A glutamine on a strand of large ribosomal subunit protein bL21, from Planctomycetota, marks the site examined here: both CDR1 and CDR2 of the starting nanobody rest against it. Around it lie hydrophobic strand residues and loops bearing charged side chains. All structures and binding outcomes described here are computational predictions, and none has been measured.

Target sequence: MYAIITDGGKQYKVEEGQQLAIDYRGLKEGESLTFDRVLAVGSGDKVTLGAPMVDGASVSAEVVATTQGKKIDVMKMRRRKNSRIKNGHRALFTTIKISGIKS

Starting nanobody: ELQLVESGGGLVQAGGSLTVSCAASGFTFSEYVMGWSRQAPGKERELVAMILTDGLGMYADTVEGRFTISRDNAKNTLYLQMNSLKPEDTAMYYCVAMDVDPKSRDGRGRAYWGQGTQVTVSG

Here is the predicted structure of the unmutated complex.
């Protein structure tokens, strides 16, 4: 069973027990969060698509850590080359563990 | 203003193929989750395909394996390739733009619809 969630303009495919990095939220380890903006839910061979959201669907997660990403790719830095000194900077992410998918 | 204009519908024989297109304007196309909805006579609208901002496509069970959704962000155009068409696929096909992360305070998503293009499958 999986869900497609949207958060911060990004979509994530998530499964129960999965850990993934999302955009930084300033949450503490052990804090719970709920994603109620679910675009799709898949169970076996069935897929439920929202329009835009799947009514009554939610994803529960727990914060595992705040993590640093890799240094920004040179290609992405070139798109914004006059905006950032890339030495010493890493993007922050919130690592979460999916605790449940309610459909 | 946001506009969605579908095209490419028509009459096709059962087992045939057809591509419908949606030209989009008035919004940042690459930031929207896009989809195709259909409505057959006497039925409710059914969202049959969705494509995420990164290009991942998802399908309703009724069309999985036969339909392919795609997007060209450079041309602001959404496509639906329909293969192995059945009479049951006869419907008005609507382009749908989904603002799933609105900047409004309530954070609710909104859906915007085109006027539709008719697909008729005879057989």

Residues are numbered sequentially along each chain, not by an antibody scheme.

## Variant 1: Met50Gly

Met50, in the binder's CDR2, lies against target Leu39 and Leu49. Replacing it with glycine is predicted to diminish binding, and the starting design remains the running best. The variant cannot be placed reliably on the target, but removing the side chain probably leaves these leucines without a hydrophobic partner.

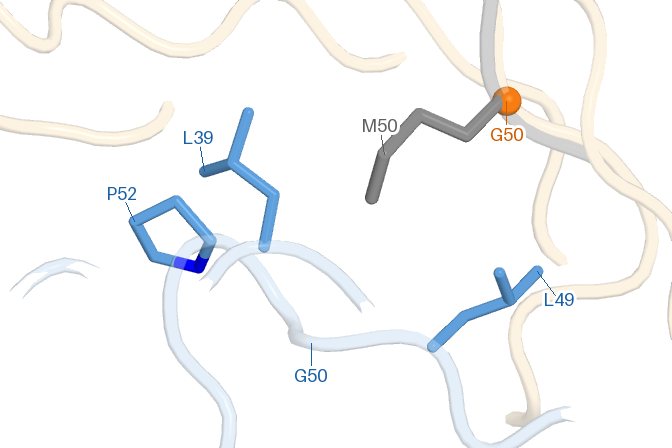
Met50Gly laid onto the earlier design's pose, with the old side chain in gray, the new residue in orange, and target Leu39, Leu49, Gly50 and Pro52 in blue. Throughout, dashed lines are the polar contacts of just the one model drawn; some don't hold up in repeat predictions, and the text doesn't count them.

## Variant 2: Asp101Asn

Asp101 in CDR3 forms a salt bridge with target Arg37, and asparagine offers a similar shape without the charge. Predicted binding is essentially unchanged, so aspartate stays. Asn101 only grazes target Thr6, Gly9 and Arg37, which suggests that the salt bridge contributes little overall.

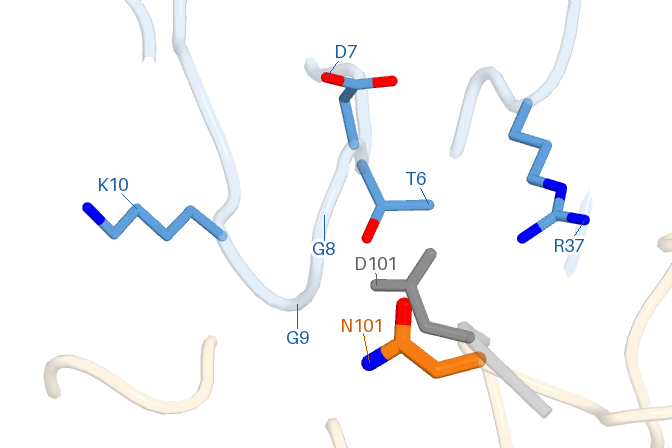
Asp101Asn beside target Thr6 through Lys10 and Arg37.

## Variant 3: Thr53Ser

Thr53 in CDR2 hydrogen-bonds to target Gln11 through both backbone and side chain. Serine, which keeps the hydroxyl and lacks the methyl group, gives a predicted gain, and this variant becomes the running best. Ser53 still bonds to Gln11, although the backbone bond is absent from this model. The contacts do not explain the gain; a smaller, unbranched residue may simply fit more easily.

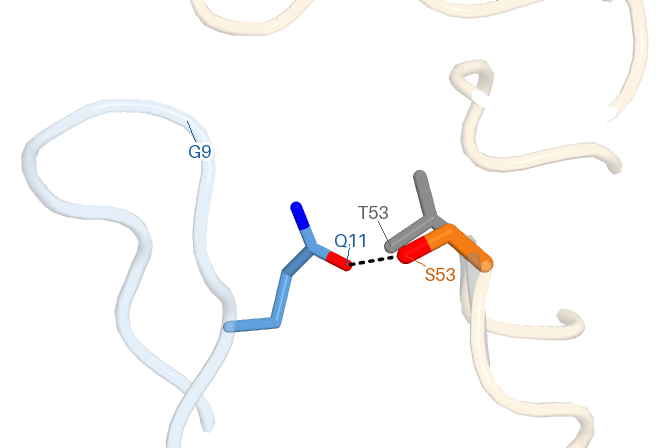
Thr53Ser with target Gly9 and Gln11.

## Variant 4: Asp101Pro

In the running best, binder Asp101 pairs with target Arg37, touches target Gly9 and hydrogen-bonds to that glycine's backbone. Proline here is predicted to diminish binding and is not kept. No dependable pose emerges. Proline has no polar side chain to offer and may also force an unsuitable bend in CDR3.

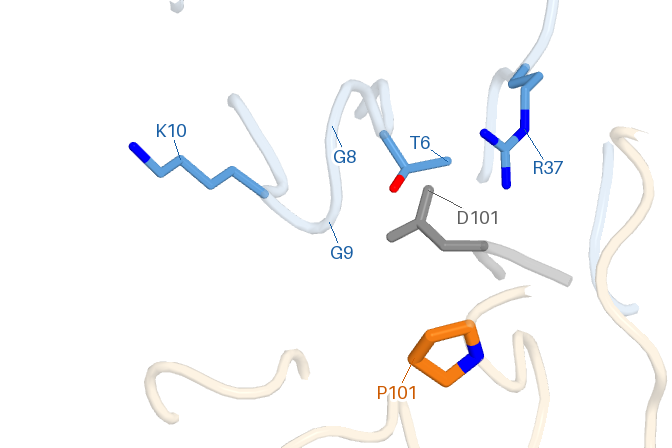
Asp101Pro laid onto the earlier design's pose, near target Thr6, Gly8, Gly9, Lys10 and Arg37.

## Variant 5: Asp101Tyr

Tyrosine takes the place of the same binder aspartate, next to target Gly9 and Arg37. The result is a predicted loss, and the running best stands. The new contacts are uncertain, but since removing the charge with asparagine is tolerated, the bulk of the ring is the likelier cause.

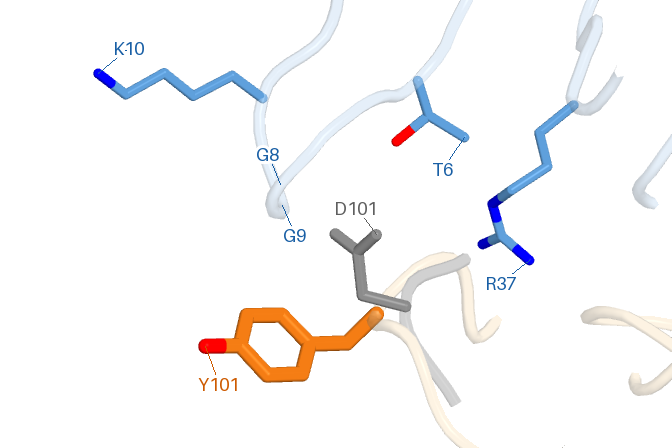
Asp101Tyr with target Thr6, Gly8, Gly9, Lys10 and Arg37.

## Variant 6: Met98Ala

Met98 in CDR3 rests on target Pro52. Shortening it to alanine is predicted to diminish binding, so methionine is retained. The modelled complex is too uncertain to read, though a lone methyl group probably cannot cover the proline ring as the long, flexible methionine does.

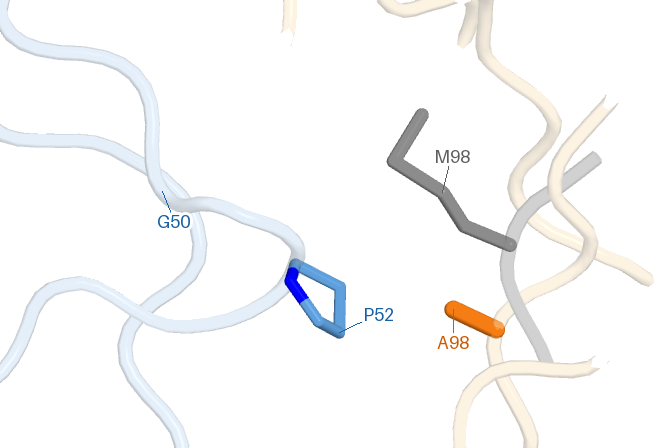
Met98Ala beside target Gly50 and Pro52.

## Variant 7: Ser53Tyr

Binder Ser53, hydrogen-bonded to target Gln11, is exchanged for tyrosine. A predicted loss follows, and serine stays. The variant has no well-defined placement. Tyrosine carries its hydroxyl much farther from the backbone than serine or threonine does, so it may overshoot Gln11 or crowd it.

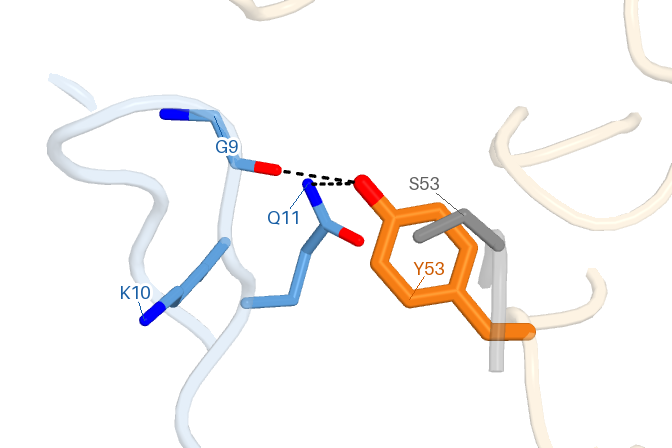
Ser53Tyr with target Gly9, Lys10 and Gln11.

## Variant 8: Arg108Lys

Arg108 in CDR3 makes only glancing contact with target Met53 and Asp55, and lysine preserves its positive charge. The replacement is predicted to diminish binding and is set aside. With no trustworthy pose and such light original contacts, the cause is unclear. Arginine's flat guanidinium group may supply hydrogen bonds that lysine's amine cannot match.

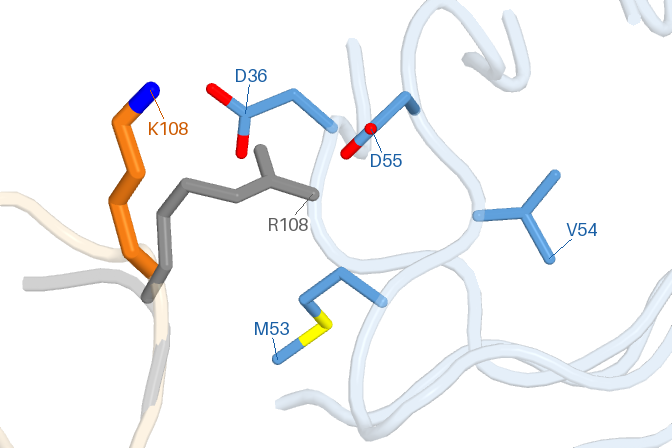
Arg108Lys near target Asp36, Met53, Val54 and Asp55.

## Variant 9: Val33Phe/Gly107Ile

This variant enlarges both Val33 in CDR1, which sits against target Gln11, and Gly107 in CDR3, which brushes target Arg37. The predicted loss is large, and neither replacement is carried forward. The binder finds no convincing position. Phenylalanine may crowd Gln11, or the branched isoleucine may distort CDR3, but their effects cannot be separated.

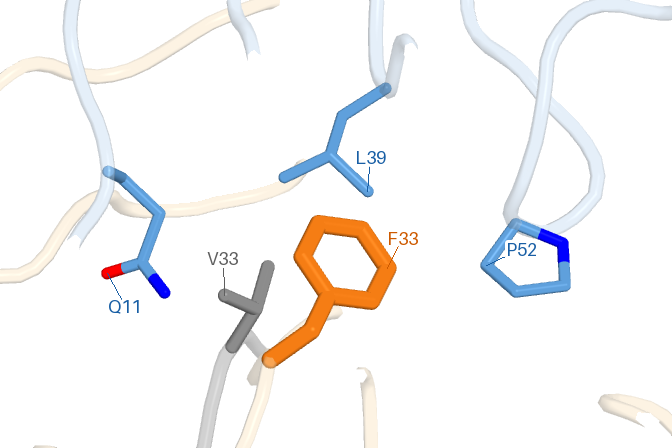
Val33Phe with target Gln11, Leu39 and Pro52.

## Variant 10: Asp101Glu

Glutamate lengthens binder Asp101, the partner of target Gly9 and Arg37, by one methylene group. This is predicted to diminish binding, leaving the running best unchanged. The new contacts cannot be assigned with confidence. Because glutamate fares worse while neutral asparagine holds level, side-chain length appears to matter more here than charge.

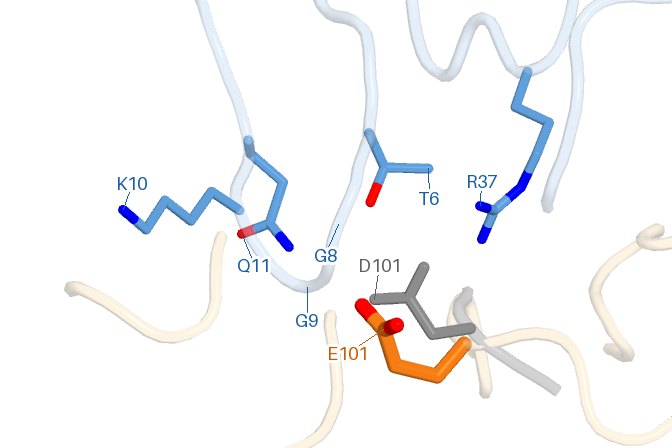
Asp101Glu beside target Thr6, Gly8 through Gln11, and Arg37.

## Variant 11: Arg108Asn

Binder Arg108, at the fringe of target Met53 and Asp55, becomes the shorter, neutral asparagine. The outcome is a predicted loss, so arginine remains. The pose is unresolved, but together with the lysine result this suggests that the position needs arginine's particular combination of reach, charge and shape.

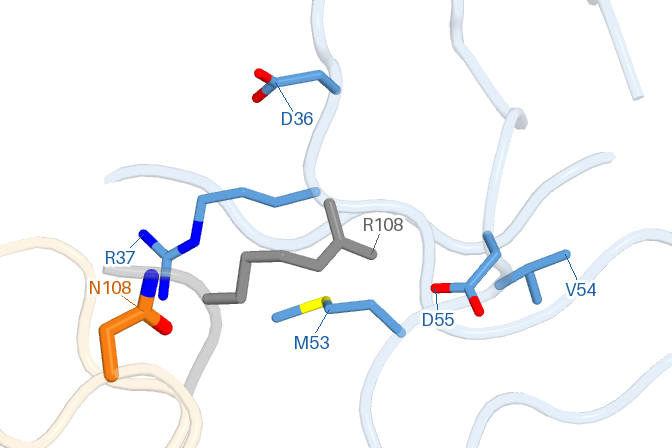
Arg108Asn laid onto the earlier design's pose, with target Asp36, Arg37, Met53, Val54 and Asp55.

## Variant 12: Leu56Tyr

Leu56 in CDR2 has no persistent contact with the target. Tyrosine in its place is predicted to diminish binding and is not adopted. No reliable complex is obtained, and the contacts offer no explanation. An indirect effect on the shape of CDR2 is possible.

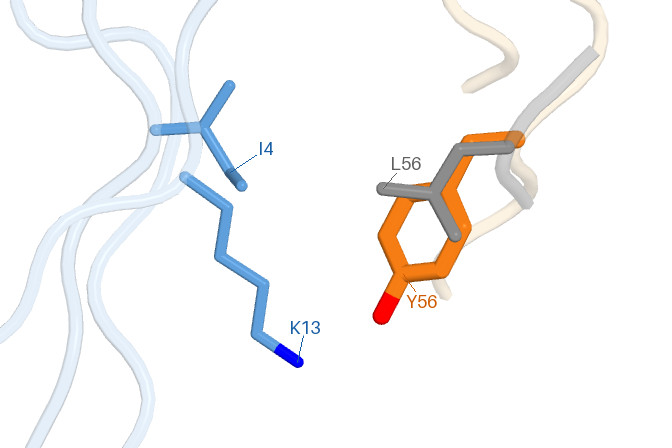
Leu56Tyr with target Ile4 and Lys13.

## Variant 13: Met58Leu/Gly107Pro

Leucine replaces Met58 in CDR2, which lies on target Tyr2, Ile4 and Ala40, while proline replaces binder Gly107, which skims target Arg37. Together they are predicted to boost binding greatly, and the variant becomes the running best.

Leu58 fits against target Tyr2, Ile4 and Leu49, and the backbone of Pro107 hydrogen-bonds to Arg37. Neighbouring CDR3 contacts shift as well. Binder Val100 trades target Leu39 for Pro52, and binder Arg108 gains a hydrogen bond to the backbone of target Asp36. Binder Asp101 gives up its salt bridge and its packing against target Gly9. Leucine may suit the hydrophobic strands better, and proline may hold CDR3 in a favorable shape, but neither can be credited alone.

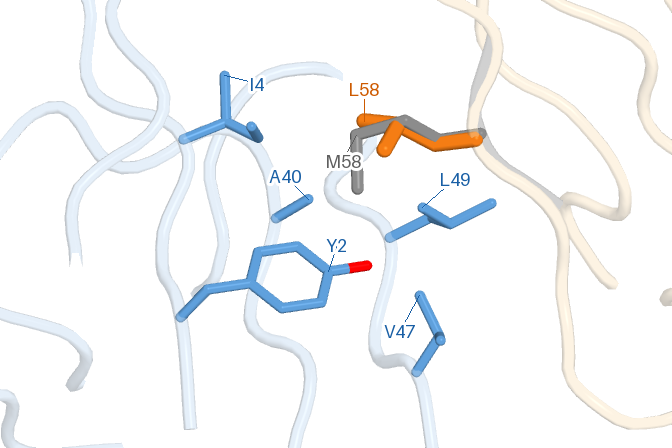
Met58Leu among target Tyr2, Ile4, Ala40, Val47 and Leu49.

## Variant 14: Pro107Gly/Arg108Glu

Binder Pro107, bonded to target Arg37, returns to glycine, and binder Arg108 becomes glutamate. In the running best, that arginine bonds to the backbone of target Asp36, leans on Met53 and forms a salt bridge with Asp55. The pair brings a large predicted loss and is discarded.

Neither new residue keeps a stable hold on the target, and binder Val100 slips from target Pro52 back to Leu39. Repulsion between glutamate and the target's aspartates is plausible, as is a looser loop without proline; the variant does not distinguish them.

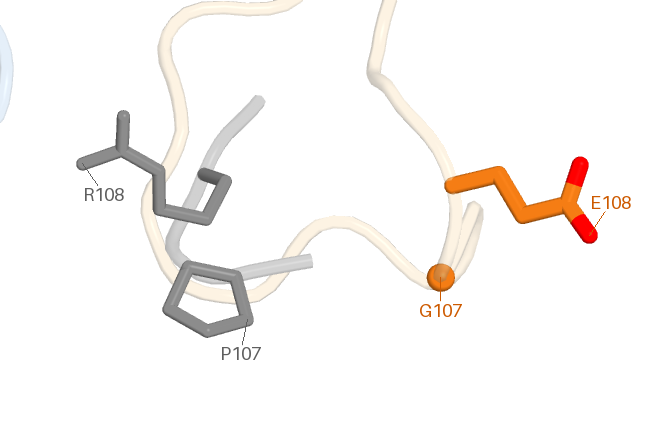
Pro107Gly/Arg108Glu, with the old binder laid onto the new pose and no target residue close enough to be drawn.

## Variant 15: Val33Tyr/Ser53His

Both of these binder positions meet target Gln11, Val33 by packing and Ser53 now by backbone and side-chain hydrogen bonds. Introducing tyrosine and histidine is predicted to diminish binding sharply, and the running best is kept. No credible pose results. Crowding around Gln11 would agree with the earlier aromatic replacements at these positions, although the share of each is unknown.

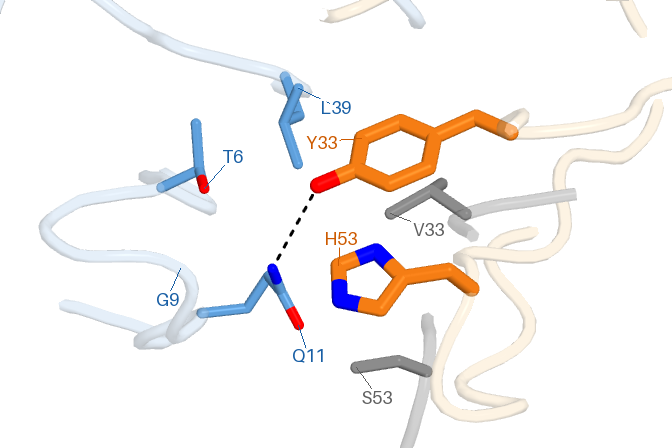
Val33Tyr/Ser53His with target Thr6, Gly9, Gln11 and Leu39.

## Variant 16: Asp101Ser

Binder Asp101 by now has only marginal contact with target Arg37. Replacing it with serine yields a predicted gain and a new running best. Ser101 touches Arg37 just as lightly, but its neighbour Val100 regains target Leu39. The benefit therefore seems indirect: with the salt bridge already gone, a small polar residue may let the loop settle more closely.

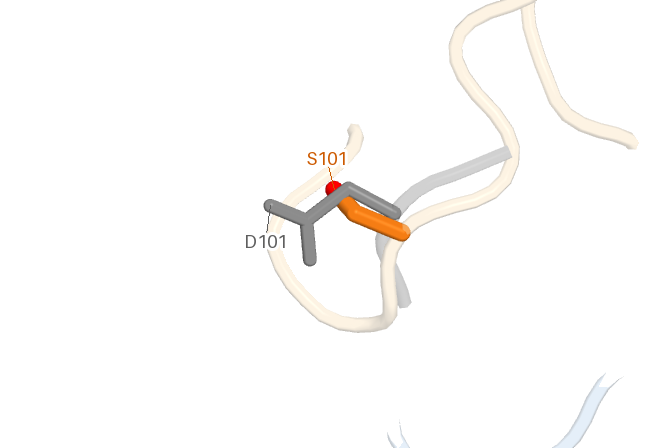
Asp101Ser, with no target residue near enough to be drawn.

## Variant 17: Arg108Ile

Binder Arg108 now hydrogen-bonds to the backbones of target Asp36 and Val54, lies along Met53 and pairs with Asp55. Isoleucine at this position produces a large predicted loss and is not retained. It makes only faint contact with target Arg37, Pro52 and Met53, while binder Val100 loses its packing against target Leu39, Pro52 and Met53. Arginine's polar contacts probably anchor CDR3 so that the valine can stay seated.

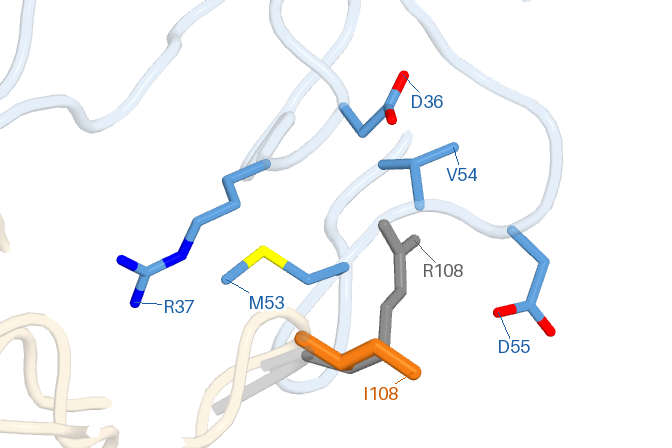
Arg108Ile with target Asp36, Arg37, Met53, Val54 and Asp55.

## Variant 18: Met98Ala

Alanine again replaces binder Met98, which still rests on target Pro52 in the current running best. It is predicted to diminish binding strongly, and methionine stays. Ala98 scarcely reaches the proline. The losses in both backgrounds suggest that this position needs a long nonpolar side chain.

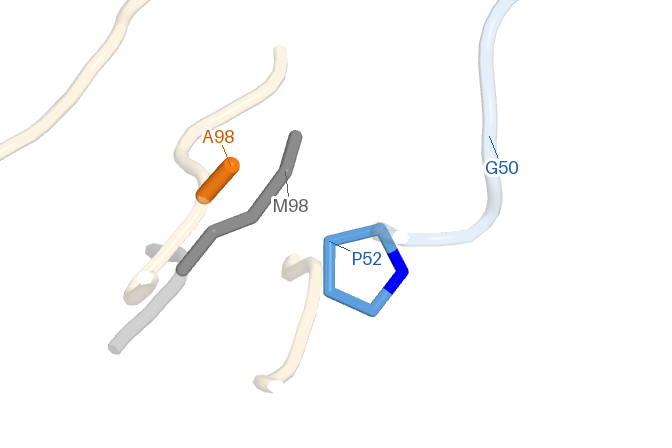
Met98Ala near target Gly50 and Pro52.

## The best design

The best design overall is variant 16, which carries Thr53Ser/Met58Leu/Asp101Ser/Gly107Pro. It shows a large predicted gain over the starting nanobody, and its interface is modelled with moderate confidence.

Final sequence: ELQLVESGGGLVQAGGSLTVSCAASGFTFSEYVMGWSRQAPGKERELVAMILSDGLGLYADTVEGRFTISRDNAKNTLYLQMNSLKPEDTAMYYCVAMDVSPKSRDPRGRAYWGQGTQVTVSG

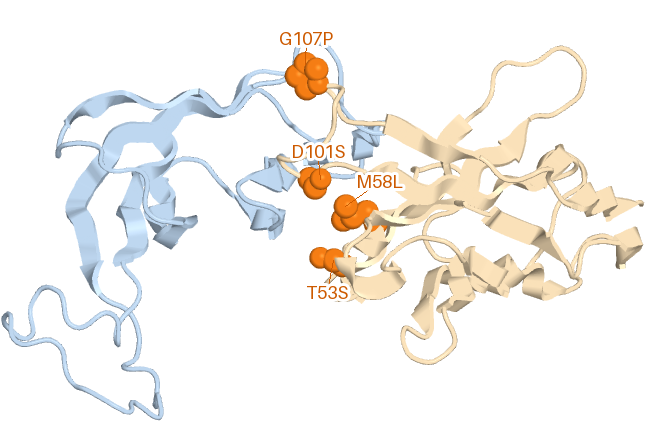
The whole final complex, with the target in pale blue, the binder in pale orange, and the side chains that differ from the start as orange spheres.

## What this target wants from a binder

The predictions favor aliphatic side chains over the target's strands, where binder Leu47, Met50, Leu52 and Leu58 together cover target Ile4, Leu39 and Leu49. Framework Asp61 adds a hydrogen bond to the backbone of target Val47, although it, Leu47 and Leu52 are not varied here. Around target Gln11, compact binder residues are preferred, with valine at 33 and a hydrogen-bonding serine at 53.

In CDR3, the models favor a long nonpolar Met98 on target Pro52, with Val100 seated among target Thr6, Leu39, Pro52 and Met53. They also favor a small polar residue at 101 and arginine at 108, which reaches target Asp55 and the nearby backbone. Proline at binder position 107 bonds to target Arg37, but its predicted benefit is seen only together with Leu58.

The predictions argue against trimming binder Met50 or Met98, placing aromatic rings beside target Gln11 or tyrosine at binder position 56, putting proline or a longer side chain at 101, and replacing Arg108, even with lysine.